A phenylalanine on one helix of the target, a GTP pyrophosphokinase from Bacteroidota, sits at the centre of a largely nonpolar patch bordered by charged side chains. A 66-residue minibinder lays three helices across this site. All structures here, and every gain, loss or tie, are computed estimates rather than measurements.

Target sequence: MSTLSIDEKARLYASEKHKAVNHYYDQYPYVFHLQMVVSAAEKFIHLIPEKDRQNVLAGCWVHDVIEDARETYNDVKKALNKDIAELAYALTNNKGRTRQERAGKQYYVGIRNTPYAAFIKLCDRIANVTHSKNTGSRMLKVYRKENPAFVEKLYDEKYVEVIQYLEKLVKE

Starting binder: MDPARERRARLRRRGLRILRDLAREGYSREEIDEIVEEFLRPISPSDPELAAAFREAYAPFARERR

In silico complex, binder last:
């Protein structure tokens, strides 16, 4: 039945759900943005214990399905597994009831308290910064200004290599 | 197979699956051509292996649709 790895199942699931709600990244199907996030993660996958790599890659594919594709924690858990659902939930910026909760420290606390969520968030930012540089987007200036606070909130000594790469990338 | 060739082969297979999924979702050949070119052009300097893998996936995909 399913001989696909969990990260391939996650790719199919995420691609389908973003398509179903017509969620695009600029003019592209959202799966292409997710491919860029996964490519960033694959560059640094040696930082992740081998037993967890498929779940982390799956987390990259699904990191926005709750925020942007009308999925719930339980939808992700049923489609994939609990660990991947925890990642998608931690990475959802709109889980607070108020604007202050969504913009505040609770989002980053949730990320730091969920194994590997900070790694995925860093890879997502790398993908977005790369796209902004490649297309000349005004968002590059925003990411550059944000970066000191962003990396401080996500700091983990395991991911210094990723953080250093991102710091270099934004400074262009 | 060395790690670099293995990564390239994996990306090629994934690229082909993504392209097939787009066709199944109703994107026309012309739409997919444009998406692939617009996606690949800016990433070639930053991830040449990814760009090459998707170009390699595109050729068999394009032949399947003829």
């Amino acid at each position: 039945m399913s001989t696909l790895s969990i990260d391939e199942k996650a790719r199919l699931y995420a691609s389908e759900k973003h398509k179903a709600v017509n969620h695009y990244y600029d003019q592209y199907p959202y799966v292409f943005h997710l491919q860029m996030v996964v490519s960033a993660a694959e560059k640094f996958i040696h930082l992740i214990p081998e037993k967890d790599r498929q779940n982390v890659l799956a987390g990259c594919w699904v990191h926005d399905v709750i925020e942007d594709a009308r999925e719930t924690y339980n939808d992700v858990k049923k489609a994939l597994n609990k660990d991947i659902a925890e990642l998608a939930y931690a990475l959802t910026n709109n889980k607070g009831r108020t604007r202050q909760e969504r913009a505040g420290k609770q989002y980053y606390v949730g990320i730091r308290n969920t194994p590997y969520a900070a790694f995925i968030k860093l890879c997502d930012r790398i993908a977005n910064v790369t796209h902004s540089k490649n297309t000349g987007s005004r968002m590059l200036k925003v990411y550059r200004k944000e970066n000191p606070a962003f990396v401080e909130k996500l700091y983990d000594e395991k991911y210094v290599e990723v953080i250093q790469y991102l710091e270099k990338l934004v400074k262009e | 197979m060395d790690p670099a060739r293995e990564r390239r082969a994996r990306l090629r297979r994934r690229g082909l699956r993504i392209l097939r999924d787009l066709a199944r979702e109703g994107y026309s050949r012309e739409e997919i051509d444009e998406i692939v070119e617009e996606f690949l052009r800016p990433i070639s300097p930053s991830d040449p292996e990814l760009a090459a893998a998707f170009r390699e996936a595109y050729a068999p995909f394009a032949r399947e649709r003829r």

That phenylalanine, target F32, initially contacts binder I18, L22, I35, F39 and F54. Each mutant is compared with the parent, the best design up to that point.

F54H is predicted to lower affinity sharply. Binder F54, on helix 3, packs against target F32 and Q35, whereas the mutant cannot be placed on the target with confidence. Histidine keeps a ring but is smaller and more polar, which probably suits the surface of F32 less well.

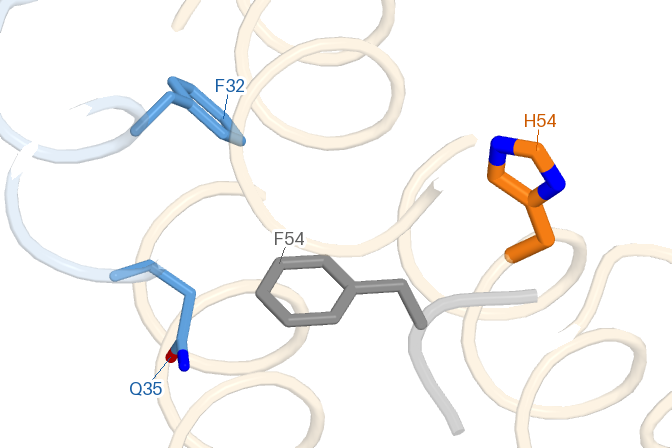
F54H, overlaid on the parent's pose, near target F32 and Q35, with the old side chain gray, the new one orange and target residues blue. Here and below, any dashes link polar atoms that lie close in one sampled model; the text follows the consensus of the predictions, so the two can differ.

The combination I18A, E25D and Y27F falls far behind the parent in the predictions. On binder helix 1, I18 contacts target R11, V31 and F32, and E25 rests against target K19. Binder Y27, in the following loop, meets target K19 and P29. The mutant has no reliable pose. Each edit removes atoms from a contacting side chain, but their effects cannot be separated.

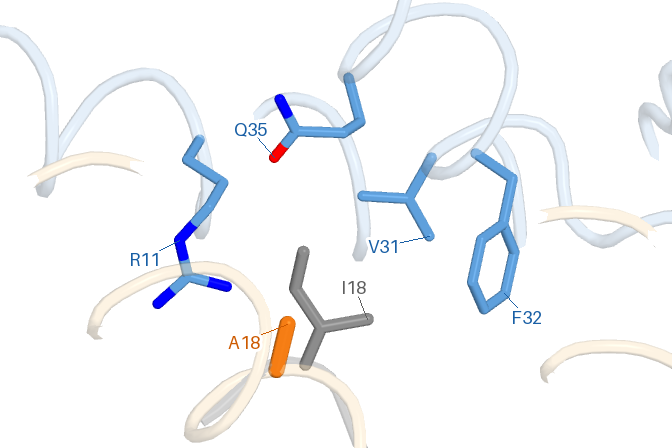
I18A, overlaid on the parent's pose, near target R11, V31, F32 and Q35.

Placed in the parent, F39M shifts modelled binding strongly for the worse. Binder F39, on helix 2, lies against target Y28, F32 and M36, and with methionine the docking becomes uncertain. A flexible chain may be a poor substitute for a flat ring among these aromatic neighbours.

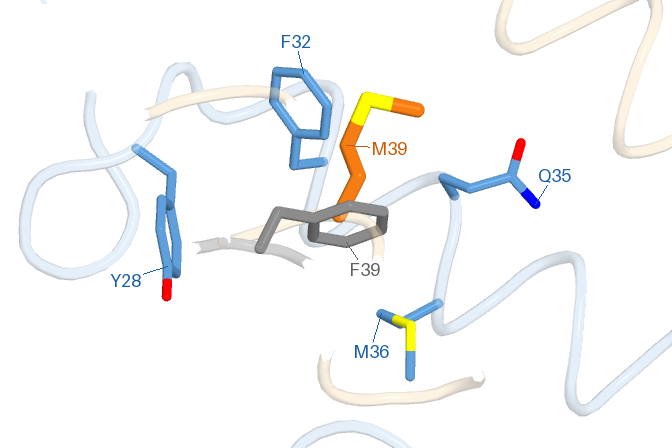
F39M, overlaid on the parent's pose, near target Y28, F32 and M36.

The computed interface of R14L is much poorer than the parent's. Binder R14, on helix 1, packs against target R11 and W61, hydrogen-bonds to Q35 and forms a salt bridge with E42. Leucine can make neither polar interaction, a likely reason that no dependable complex emerges.

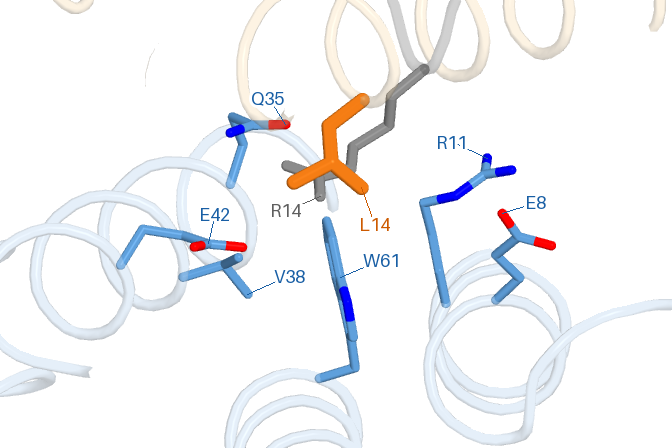
R14L beside target R11, Q35, E42 and W61.

One would expect R14M to bind far more weakly than the parent. Methionine mimics the long aliphatic stem of arginine, yet its pose is also unresolved. Packing alone seems insufficient without the charged tip that reaches target Q35 and E42.

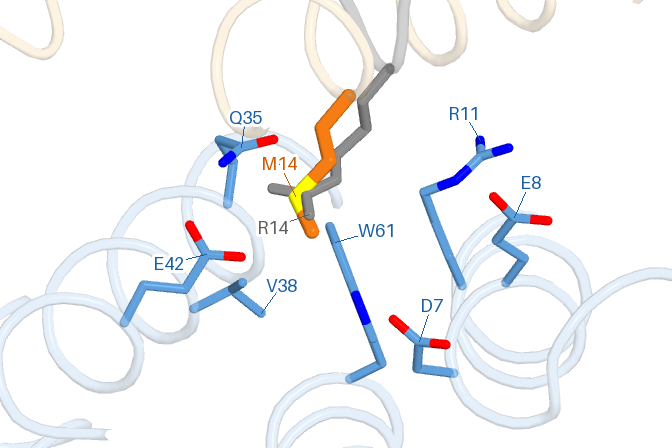
R14M beside target R11, Q35, E42 and W61.

With F39R, predicted affinity drops steeply. Arginine brings a charge to the patch formed by target Y28, F32 and M36, and no trustworthy pose results. Together with F39M, this suggests that the patch prefers an aromatic ring to a long, flexible side chain.

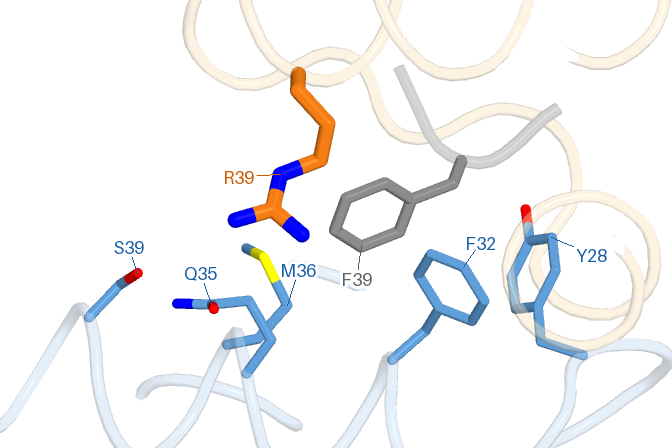
F39R, overlaid on the parent's pose, near target Y28, F32 and M36.

R14K underperforms the parent by a wide computed margin. Lysine preserves the positive charge, but the binder's placement is again uncertain. Arginine's longer reach and flat guanidinium, with its several hydrogen-bond donors, may be needed to engage target Q35 and E42 together.

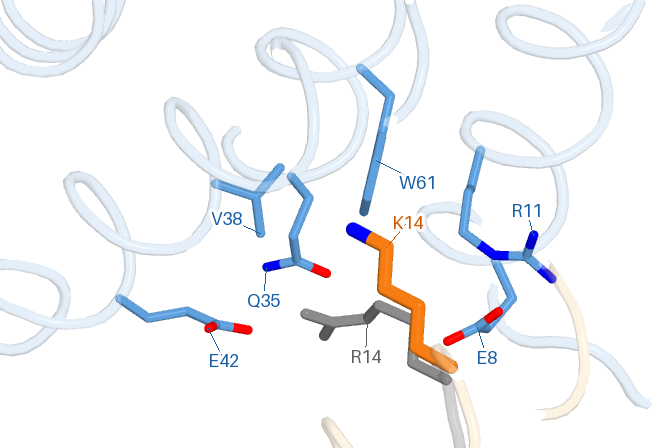
R14K, overlaid on the parent's pose, near target Q35, E42 and W61.

Introducing R7F moves predicted binding in a strongly unfavorable direction. Binder R7, early in helix 1, only grazes target S39, yet the mutant has no well-defined pose. So slight a contact does not explain the result.

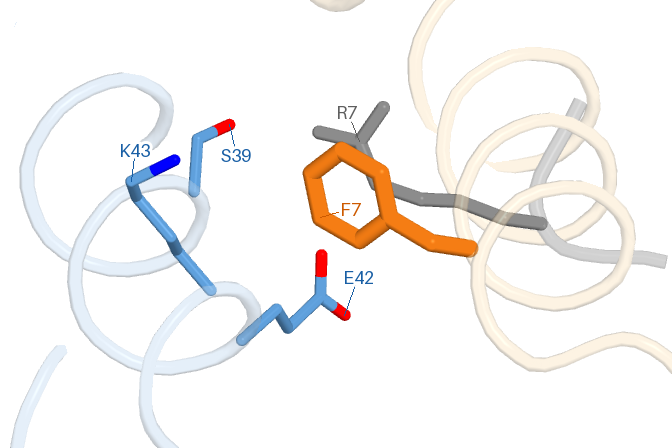
R7F beside target S39, E42 and K43.

The modelled interface of P42N is much better than the parent's. Binder P42, on helix 2, packs against target N134 and makes a backbone hydrogen bond to it. Asparagine gives up the packing, keeps the bond and adds another to target Y28. Elsewhere, binder E25 gains a hydrogen bond to target S15, binder E38 engages target Q27, and binder I18 leaves F32. An amide plausibly suits this polar rim, and removing proline may also relax the helix. P42N is carried forward.

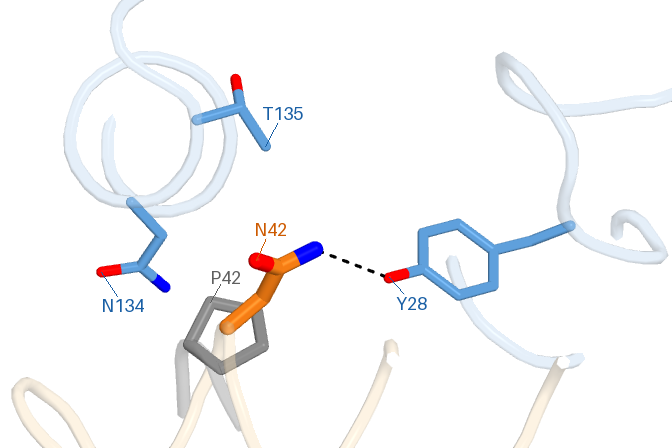
P42N beside target Y28, N134 and T135.

I35L is expected to bind about as tightly as the parent. Binder I35, on helix 2, contacts target P29 and F32, while leucine contacts Y28 and P29. Binder D47 gains a hydrogen bond to target S39 as binder E25 loses its bond to S15. These exchanges appear to cancel, and isoleucine stays.

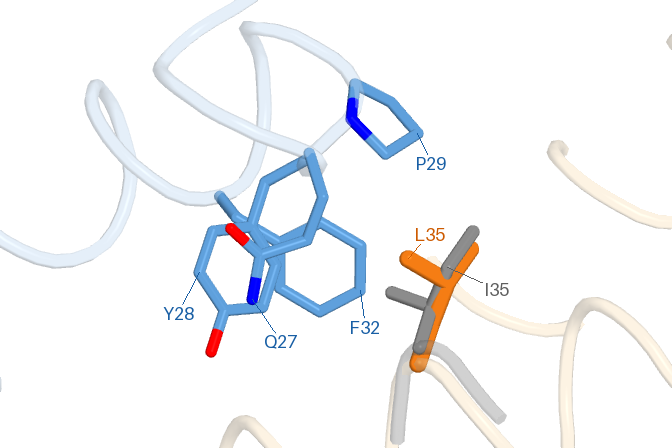
I35L beside target Y28, P29 and F32.

Together, R14E, E38R and I43V greatly reduce predicted affinity. In the parent, binder R14 pairs with target E42. On binder helix 2, E38 packs and hydrogen-bonds with target Q27 and Y28, and I43 touches target M36. The mutant cannot be docked reliably. Repulsion between binder E14 and target E42 would fit the earlier results at position 14, although no edit is isolated here.

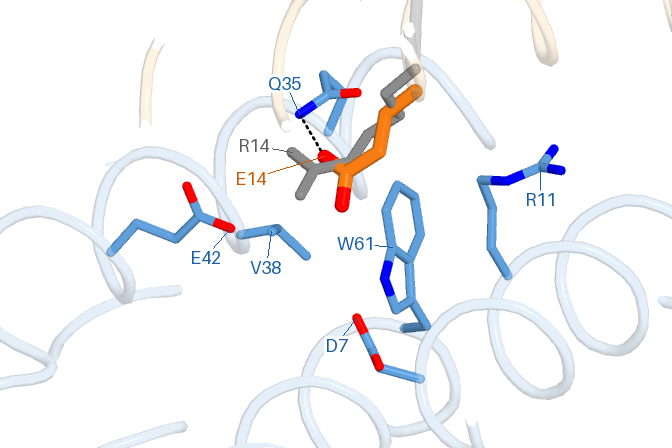
R14E beside target R11, Q35, E42 and W61.

I18T roughly matches the parent in the calculations. Isoleucine packs against target R11 and V31, whereas threonine keeps V31 and hydrogen-bonds to Q35. Binder R14 gains a salt bridge with target D7, among other additions, while binder contacts with target R11, S15 and K19 are lost. The position apparently tolerates a small polar side chain, but the edit is not retained.

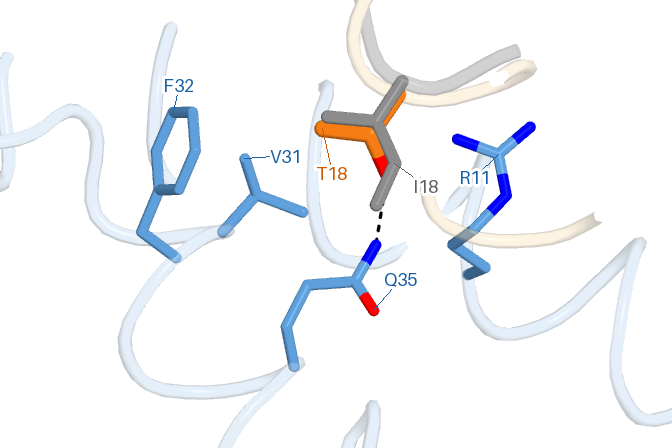
I18T beside target R11, V31 and Q35.

Placing D21H, Y27E and L50V in the parent shifts computed binding far downward. On binder helix 1, H21 packs against target L12 and E16, replacing the salt bridge from D21 to target R11. Binder E27 pairs with target K19 but forfeits the tyrosine's packing on P29 and hydrogen bond to Y24. On helix 3, binder V50 only brushes target M36 and S39, where leucine packed against Q35. Binder E25 also loses target S15 and approaches the like-charged E16. The new salt bridge seemingly cannot offset these changes, though no single edit can be blamed.

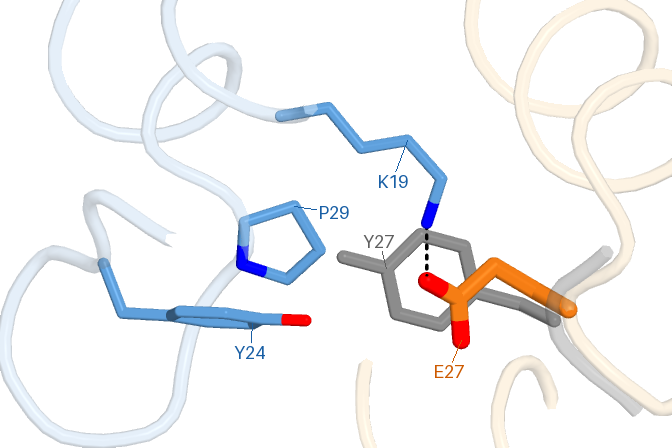
Y27E beside target K19, Y24 and P29.

For L50H, the predicted interface is far better than the parent's. Leucine packs against target Q35, while histidine makes only glancing contact with Q35, M36 and S39. Binder I18 moves from target R11 to F32 and Q35, and binder R10 gains packing on target E42. Binder R14 and F54 lose packing on target R11 and Q35, respectively. A polar ring may suit this partly polar surface, but the contacts do not clearly account for so large a gain. L50H joins P42N in the parent.

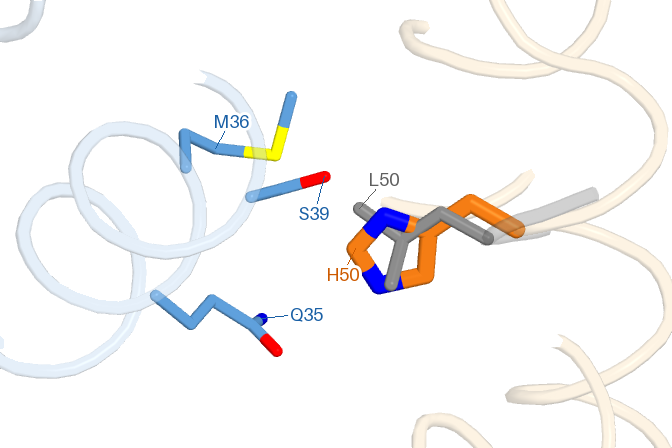
L50H beside target Q35, M36 and S39.

One would expect the mutant carrying E25Q, I35Y and E38A to bind more tightly than the parent. Binder Q25 keeps its contacts with target S15 and K19 and adds a hydrogen bond to E16, which a glutamate would tend to repel. Binder Y35 retains packing on target P29 and F32, exchanges Y28 for V31, and hydrogen-bonds to Q35 and the F32 backbone. Binder A38 gives up the glutamate's hydrogen bonds to target Q27 and Y28 and packs against Y28 and F32. The pose shifts, bringing binder F39 to target Q35 and binder N42 to M36, while binder I18 leaves V31 and F32 for R11. Credit belongs to the set, and all three edits are kept.

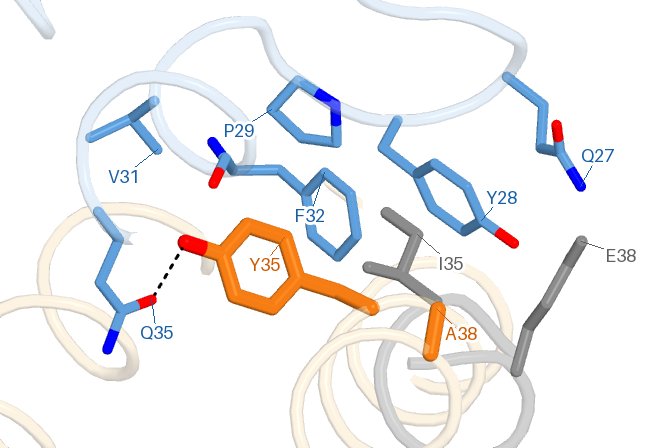
I35Y and E38A beside target Y28, P29, V31, F32 and Q35.

E34A leaves predicted affinity essentially unchanged. At this position on binder helix 2, both glutamate and alanine merely skim target Y28. Binder Y35 adds a hydrogen bond to the target V31 backbone and binder N42 reaches target T130, with no evident benefit. The parent stands.

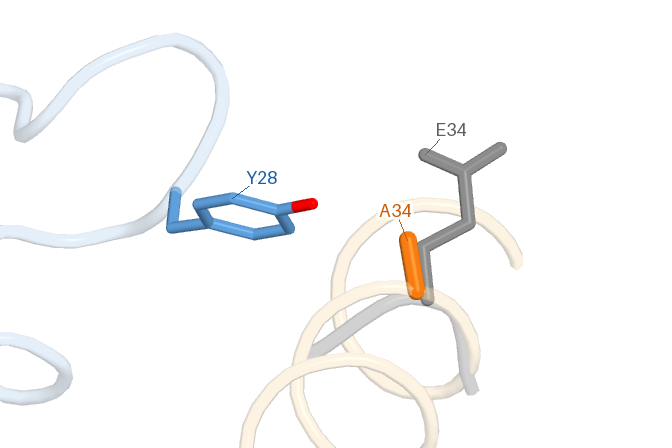
E34A beside target Y28.

The set E31Q, E34A and R41A is about level with the parent in the modelling. All three lie on binder helix 2. Q31 grazes target Y24, where glutamate had no stable contact, and positions 34 and 41 remain marginally in touch with target Y28 and N134. These side chains probably contribute little, and the edits are not adopted.

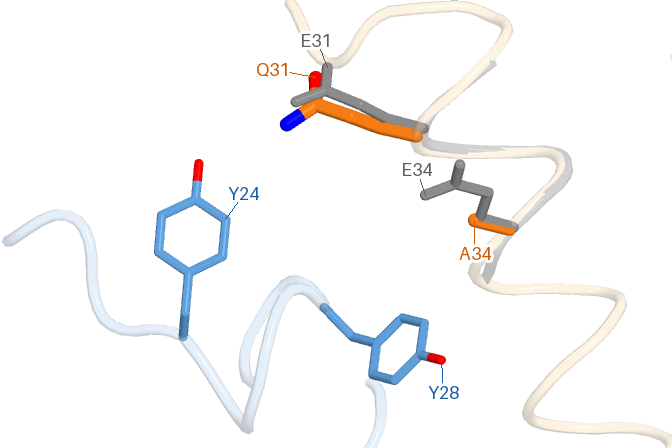
E34A and E31Q beside target Y24 and Y28.

The best design overall carries E25Q, I35Y, E38A, P42N and L50H. It is predicted, with a confident interface, to bind far better than the starting binder.

Final binder: MDPARERRARLRRRGLRILRDLARQGYSREEIDEYVEAFLRNISPSDPEHAAAFREAYAPFARERR

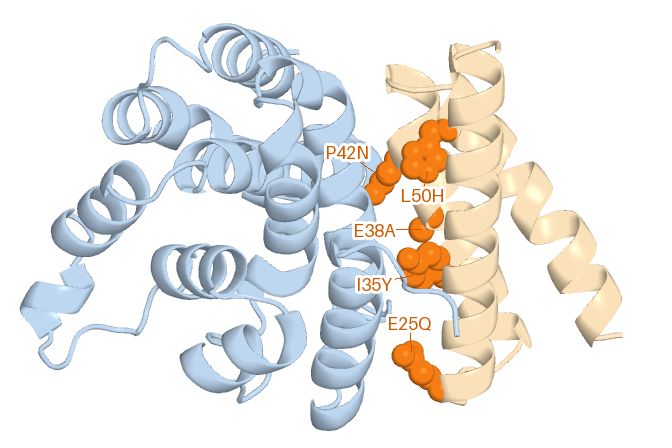
The final complex, with the target pale blue, the binder pale orange and the side chains that differ from the start as orange spheres.

The predictions favor an aromatic core against the target's nonpolar patch. Binder F39 covers target F32, Q35 and M36, and Y35, adopted together with A38 and Q25, combines packing on P29, V31 and F32 with hydrogen bonds. Binder L22, Y27 and I43 extend the packing. Along helix 1, the favored design has complementary charges, pairing binder R10 and R14 with target E42, R17 with E8, D21 with R11, and R24 with E16. At the rim, the predictions favor neutral polar groups: in the final complex, binder Q25 hydrogen-bonds to target S15 and E16, N42 to H131 and N134, and H50 to S39. They argue against replacing binder R14, even with lysine, and against flexible chains at 39, histidine at 54 or phenylalanine at 7. Binder positions 31, 34 and 41 appear tolerant, with no gain from the edits tried.